# Substitutions in a nanobody directed at a YraN family protein

The binder covered a largely helical surface of a YraN family protein from Hyphomicrobiales, where exposed aromatic and aliphatic side chains lay between basic residues, beside a strand and a loop. All structures, and all gains, losses and neutral effects described here, were computed rather than measured.

Target sequence: MRGNPKAHRRATRRRAEEDGRRAETFAALYLRLKGYRIIATRYRTRVGEIDLVARRGPTLVFVEVKRRSGAGPAALAGALEAVNARRIAQAAEGFRSARPEFASFDCRFDVIVLAPARLPYHLEDAFRAP

Starting nanobody: EVQLVESGGGLVRAGGSLRLSCAASLRGVSFSSLYLGWFRQDPGKEREFVAAISDPGDFISYPDSVKGRFTISKDNARNAVYLQMNNLKPEDTAVYYCAVFKLSPGGYSYDEYWGQGTQVTVSS

This is the structural model for those sequences.
Amino acid sequence: MRGNPKAHRRATRRRAEEDGRRAETFAALYLRLKGYRIIATRYRTRVGEIDLVARRGPTLVFVEVKRRSGAGPAALAGALEAVNARRIAQAAEGFRSARPEFASFDCRFDVIVLAPARLPYHLEDAFRAP
Amino acid sequence: EVQLVESGGGLVRAGGSLRLSCAASLRGVSFSSLYLGWFRQDPGKEREFVAAISDPGDFISYPDSVKGRFTISKDNARNAVYLQMNNLKPEDTAVYYCAVFKLSPGGYSYDEYWGQGTQVTVSS
């Protein structure tokens, strides 16, 4: 049983951060159930952070996890517009340059959108490196 | 408490078929809001994803290595999940594990439950 500390007004920011980490953990599970292997979580560089790095076959996938209150077309469009593609692509290049074992892999940038009580929406190849 | 027991493993010749079953014992726990899956593992290797199905069944997934040969299904009335394995190959030899991922209400967290495994051996 995984219990959480009691909620507190000061803990509202910490709860939002914990919910974000839980969302990334759930997105990772969803990818595992689609046959991906998770390579890294919350990979940080000077220029940005990648929520998840995964692989499936010869493809290395950099994944941004977004939370939204709904999953309709407007919410999905808003999630894509909130993606900082330049910063993610720069962090991904840092990841690749440090790991020669992925030099020959195809790279793909995905977005996973999570909404409460709904299955994840996984947008493969959501953007290209600018 | 969730307990999972796999059955149906055994020795089979290449090209043959097996049907694995996973009986779930769920006391006071709804079978809804679950992902159910099968994984397999050779000694000394990491567990490999084999199949997954969601409740209510609108998500089903297989890796390319088994797609077209394996079929996952579930029977909510019996709290059971199945794996039909056809056209078996020696590389399918492994211990097969049933898994249940129970999602937290209204959130993004989950609990994992695993069975003890059942051996599948495919001879040439």

Numbering is sequential along each chain and follows no antibody scheme. Substituted residues belong to the binder and their contact partners to the target. Each candidate was compared with the parent sequence, the best design at that point, which remained unchanged unless stated.

## Y35W, F101Y and E112Y

Y35 in CDR1 packed against target F26, L33 and L119. In CDR3, F101 lay on L29 and L33, and E112 formed a salt bridge with R32. Predicted affinity fell sharply following these substitutions, and no reliable pose emerged. Crowding of the leucines or loss of the charge pair could have been responsible.

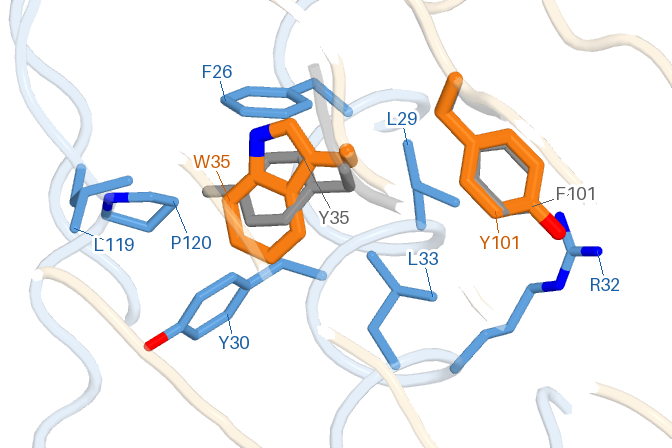
Y35W and F101Y are laid onto the parent pose near target F26, L29 and L33, with old side chains gray, new ones orange and target residues blue. Only one of the repeated predictions is pictured each time, with dashes for its possible hydrogen bonds; some don't hold up in repeat predictions, and the text doesn't count them.

## G57L and S109D

G57 in CDR2 made no lasting contact, while S109 in CDR3 rested on target R22. The pair helped predicted binding and became the parent sequence. L57 packed against F26 and L119, D109 only grazed T25, and binder E46 gained a salt bridge with target R55. Leucine probably covered exposed hydrophobic surface, although its effect was not isolated.

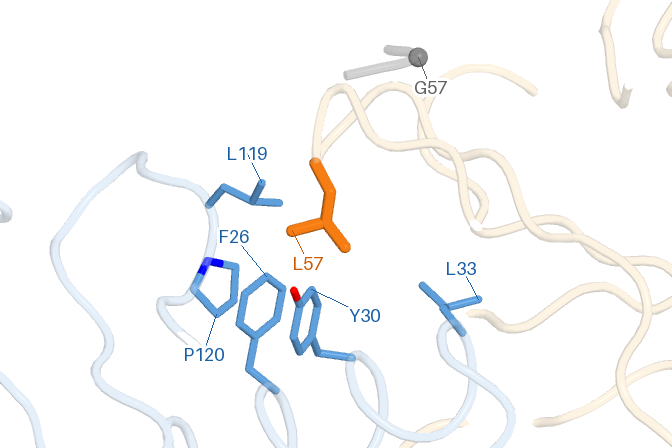
G57L is shown near target F26, Y30 and L119, with the old binder laid onto the new pose.

## L57I, L103Q, G107N and Y108W

L57 contacted target F26 and L119, L103 contacted L29, and G107 skimmed R22 and T25. Y108 lay along E18, R21 and R22, hydrogen bonding to R22 and, through backbone, to T25. The computed verdict was strongly destabilizing. The pose shifted, placing W108 against A23, R67 and L114 to P116, and the E46 bridge to target R55 disappeared. The larger ring may have fitted the former site poorly.

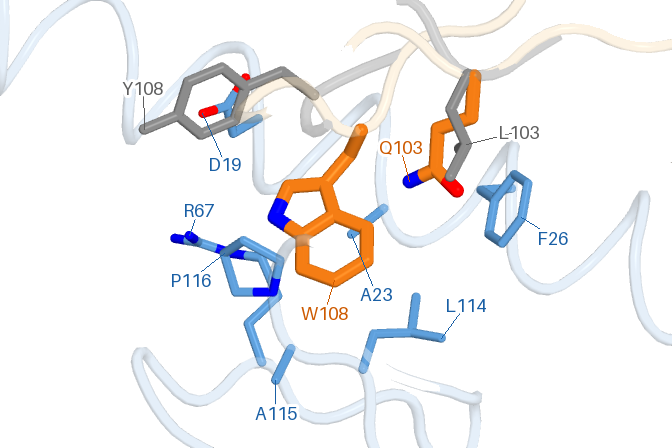
Y108W and L103Q are shown near target A23, F26, R67 and L114, with the old binder laid onto the new pose.

## L36P, D58N and G106S

L36 in CDR1 brushed target L33, D58 in CDR2 had no steady partner, and G106 in CDR3 brushed R22. Predicted affinity increased, and this candidate became the parent sequence. S106 made a backbone hydrogen bond with R22, while Y108 lost its own bond to that residue. P36 and N58 made no stable contacts, so any contribution from them was presumably indirect, perhaps through loop shape.

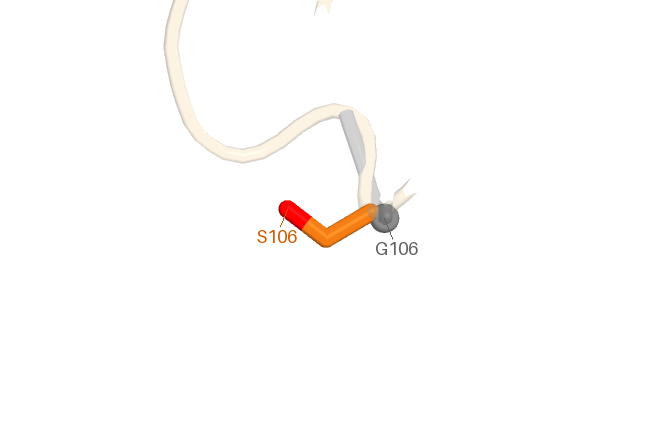
G106S is shown with no target residue close enough to be drawn.

## L57I, L103K and G107R

L57 packed on target F26, Y30 and L119, while L103 and G107 lightly touched the helix around T25. The substitutions greatly hurt predicted binding, leaving the pose uncertain. Added positive charge near R21 and R22 was one plausible cause, and altered branching at position 57 another.

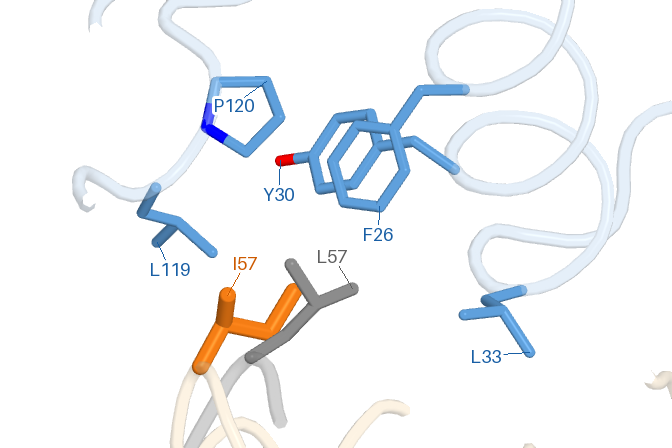
L57I is laid onto the parent pose near target F26, Y30 and L119.

## P36L, D109E and D111Y

P36 and D111 lacked steady partners, and D109 grazed target T25. The computed effect was neutral. L36 and E109 touched the target only lightly and Y111 remained free, suggesting tolerant positions at the margin of the interface.

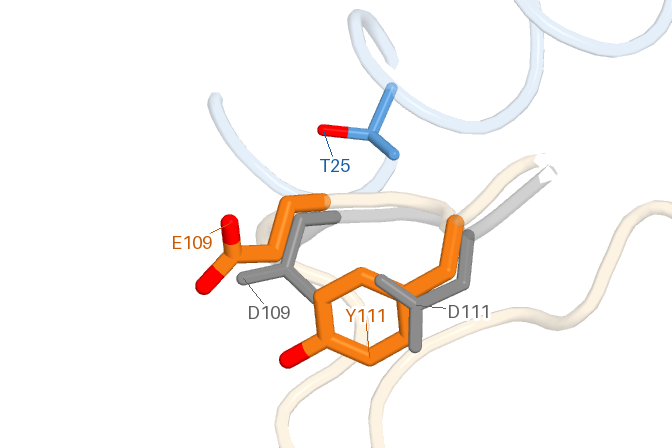
D109E and D111Y are shown with target T25.

## F59L, S61W and Y108Q

In CDR2, F59 packed on target Y30, L33 and K34, and S61 hydrogen bonded to the L33 backbone. Y108 lay along E18, R21 and R22. Modelled affinity decreased substantially. W61 rested on K34 without the hydrogen bond, L59 lost K34, and Q108 retained only R21 and the backbone bond to T25. Losing both a polar anchor and packing probably contributed.

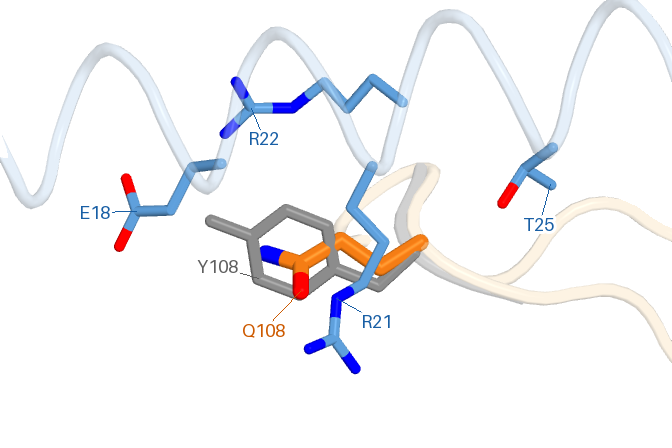
Y108Q is shown with target E18, R21, R22 and T25.

## Y35L, S61D and Y110F

Y35 covered target L29 and L33, S61 bonded to the L33 backbone, and Y110 in CDR3 packed on A28, L29 and R32. These changes severely hurt predicted binding, and no dependable complex was obtained. Aspartate cannot normally donate a hydrogen bond as serine does, though either lost tyrosine might also have mattered.

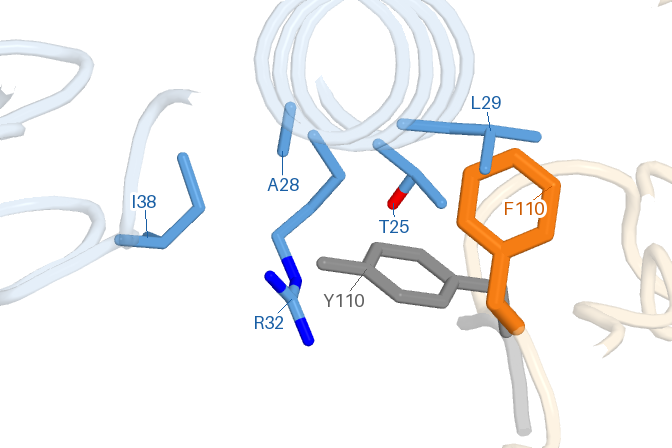
Y110F is laid onto the parent pose near target A28, L29 and R32.

## G107F and D109S

G107 skimmed target R21, R22 and T25, and D109 grazed T25. The prediction was neutral for binding. F107 packed on R22 and made a backbone hydrogen bond with T25, but L57 lost L119, so gains and losses may have cancelled.

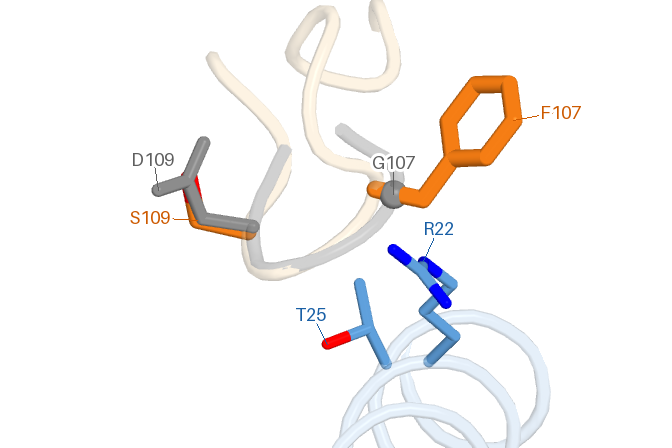
G107F and D109S are shown with target R22 and T25.

## I60T, F101E, Y110F and D111E

F101 packed on target L29, R32 and L33, and Y110 on A28, L29 and R32, whereas I60 and D111 had no steady partners. Predicted affinity dropped steeply, and the binder could not be placed with confidence. Burying a carboxylate against leucines was a likely cost.

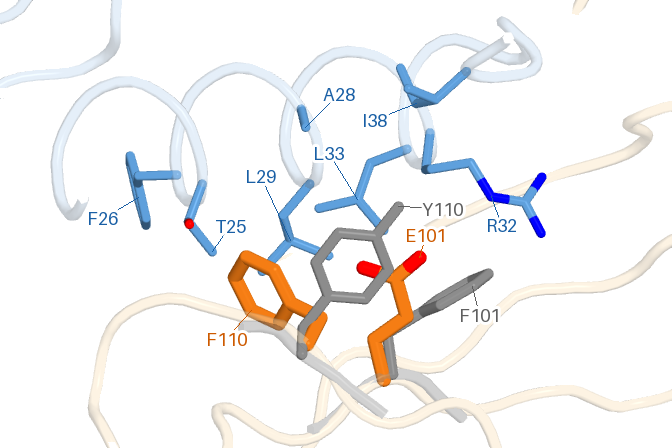
Y110F and F101E are laid onto the parent pose near target L29, R32 and L33.

## Y35T, L57V, D109S and Y110D

Y35, L57 and Y110 together covered the target's hydrophobic patch from F26 to L33, with D109 at its edge. This set did great harm to modelled binding and gave no credible pose. The smaller side chains probably left the patch poorly covered.

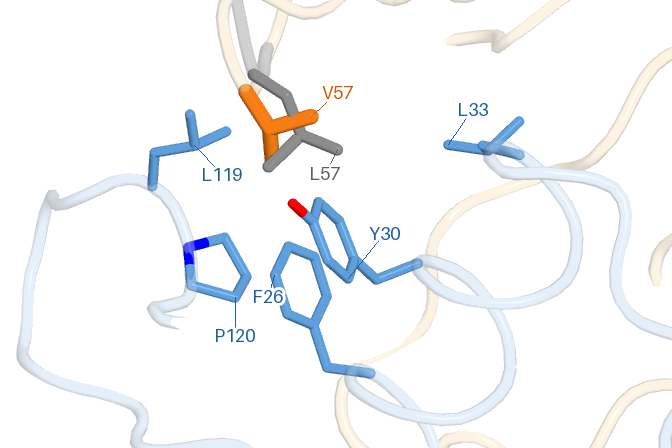
L57V is laid onto the parent pose near target F26, Y30 and L119.

## F101I and Y110L

Both original rings packed on target L29 and R32. Their replacement was computed to be highly destabilizing, with no settled pose. Because both replacements were nonpolar, ring size or shape appeared to matter at one or both positions, beyond hydrophobicity.

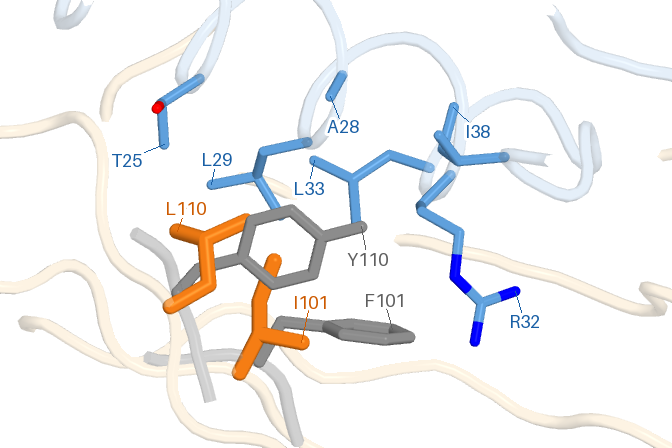
Y110L and F101I are laid onto the parent pose near target L29, R32 and L33.

## F59S, Y108D and Y110F

F59 lay on target Y30, L33 and K34, Y108 on E18, R21 and R22, and Y110 on A28, L29 and R32. Expected affinity declined greatly, and the pose was unresolved. Serine and aspartate probably offered too little packing surface, even with arginines near position 108.

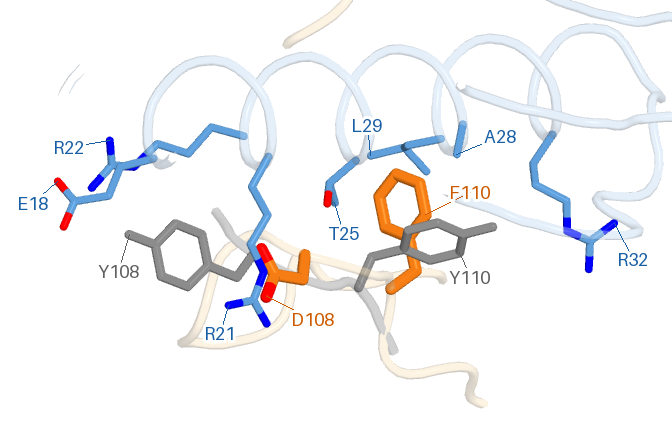
Y108D and Y110F are laid onto the parent pose near target R21, R22, L29 and R32.

## L57Y, F101I and Y108E

L57 contacted target F26, Y30 and L119, F101 the area around L33, and Y108 the area around E18. The combination badly hurt predicted binding and yielded no trustworthy pose. Crowding at 57, loss of the ring at 101 and repulsion from E18 were all possible.

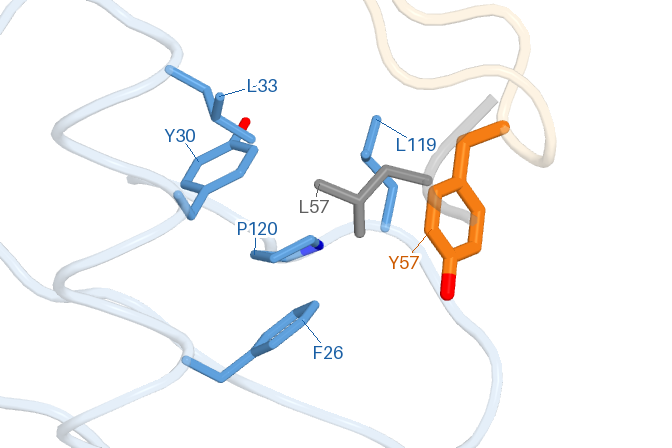
L57Y is laid onto the parent pose near target F26, Y30 and L119.

## S54N, F101I, S106D and Y110F

S54 in CDR2 had no steady partner, S106 made a backbone bond with target R22, and F101 and Y110 shared L29 and R32. The computed verdict was markedly destabilizing, without a reliable pose. Altering both neighbours of L29 again offered the simplest explanation.

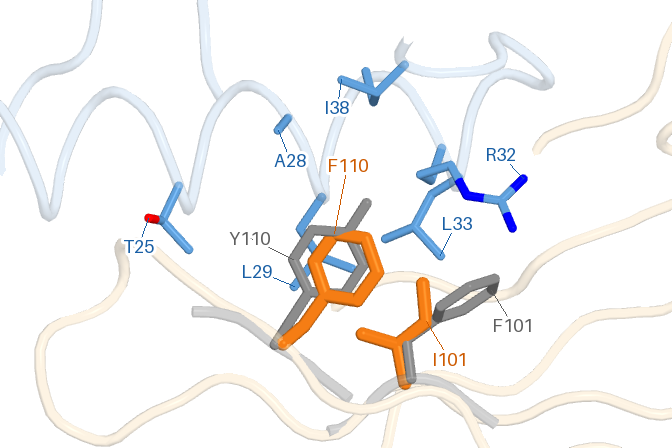
Y110F and F101I are laid onto the parent pose near target L29, R32 and L33.

## P56L, F59L, Y108M and D111E

P56 and D111 made no lasting contacts, F59 packed on target Y30, L33 and K34, and Y108 on E18, R21 and R22. Predicted affinity rose, making this candidate the parent sequence. M108 kept that packing and the backbone bond to T25, perhaps because its flexible chain suited the nonpolar stems of the charged residues. L59 retained L33 and K34, L56 brushed L119 as L57 lost it, and framework E46 and R47 gained contacts with target R37. No single substitution could be credited.

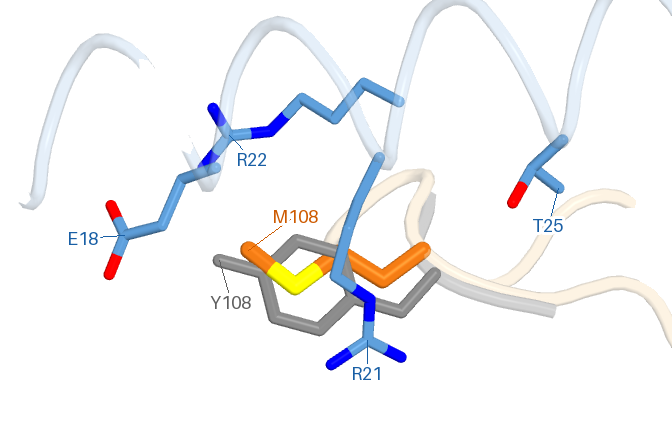
Y108M is shown with target E18, R21, R22 and T25.

## L57I, F101K and L103I

L57 now packed on target F26, Y30 and P120, F101 on L29, R32 and L33, and L103 lightly touched the helix. Predicted binding suffered greatly, with no convincing pose. Lysine probably suited neither the leucines nor the positive charge of R32.

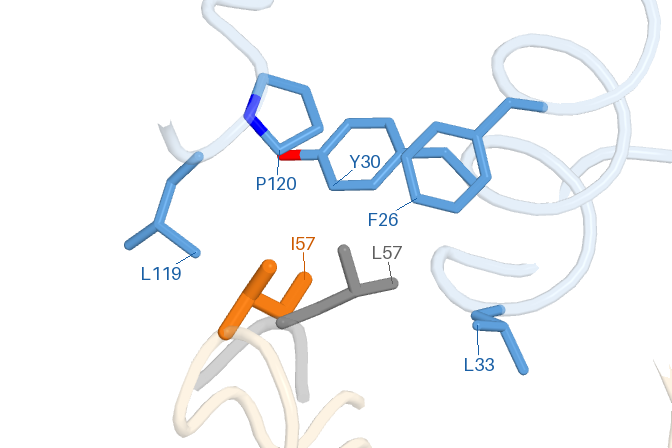
L57I is laid onto the parent pose near target F26, Y30 and P120.

## G107V and Y110E

G107 skimmed target R22 and T25, and Y110 packed on A28 and L29. The pair was predicted to be strongly destabilizing, and the pose was indeterminate. Glutamate probably matched this nonpolar site poorly, while valine may have strained the loop.

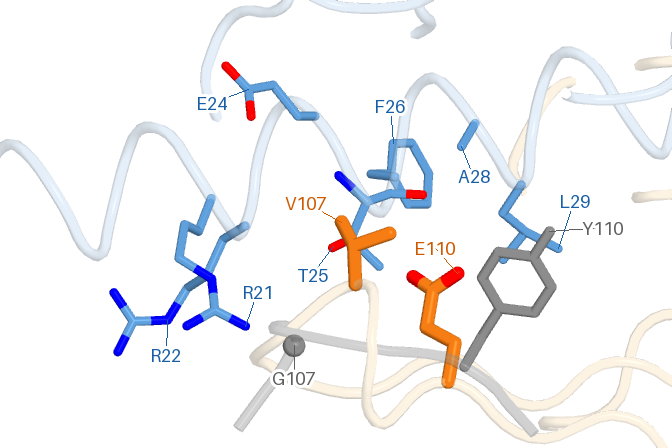
Y110E and G107V are laid onto the parent pose near target R22, T25, A28 and L29.

## The final design and the preferences of the target

The best design carried L36P, P56L, G57L, D58N, F59L, G106S, Y108M, S109D and D111E. It was predicted to bind far better than the starting nanobody, through a confidently modelled interface.

Final sequence: EVQLVESGGGLVRAGGSLRLSCAASLRGVSFSSLYPGWFRQDPGKEREFVAAISDLLNLISYPDSVKGRFTISKDNARNAVYLQMNNLKPEDTAVYYCAVFKLSPSGMDYEEYWGQGTQVTVSS

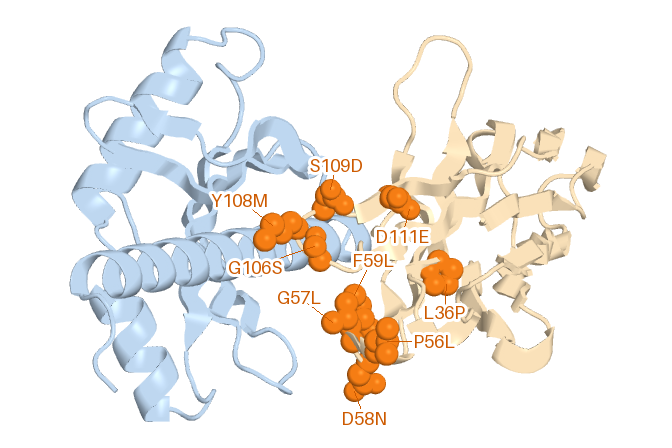
The final complex is shown with the target pale blue, the binder pale orange and side chains differing from the start as orange spheres.

The predictions favored hydrophobic cover over target F26, L29, Y30 and L33, supplied by binder Y35, F49, A52, L57, L59, F101 and Y110. Every candidate that replaced Y35, L57, F101 or Y110 fared far worse, even with conservative choices, although none altered these positions singly. Position 59 accepted phenylalanine or leucine.

Around this core, the favored design used serine at 61 to bond to the target L33 backbone, glutamates at 46 and 112 to pair with target R37, R55 and R32, and backbone hydrogen bonds from 106 and 108 to target R22 and T25. Position 108 accommodated tyrosine or methionine, while 36, 109 and 111 tolerated variety. The predictions argued against charged residues on the hydrophobic patch, removal of the rings over target L29, replacement of S61, and tryptophan, glutamine or acidic residues at 108.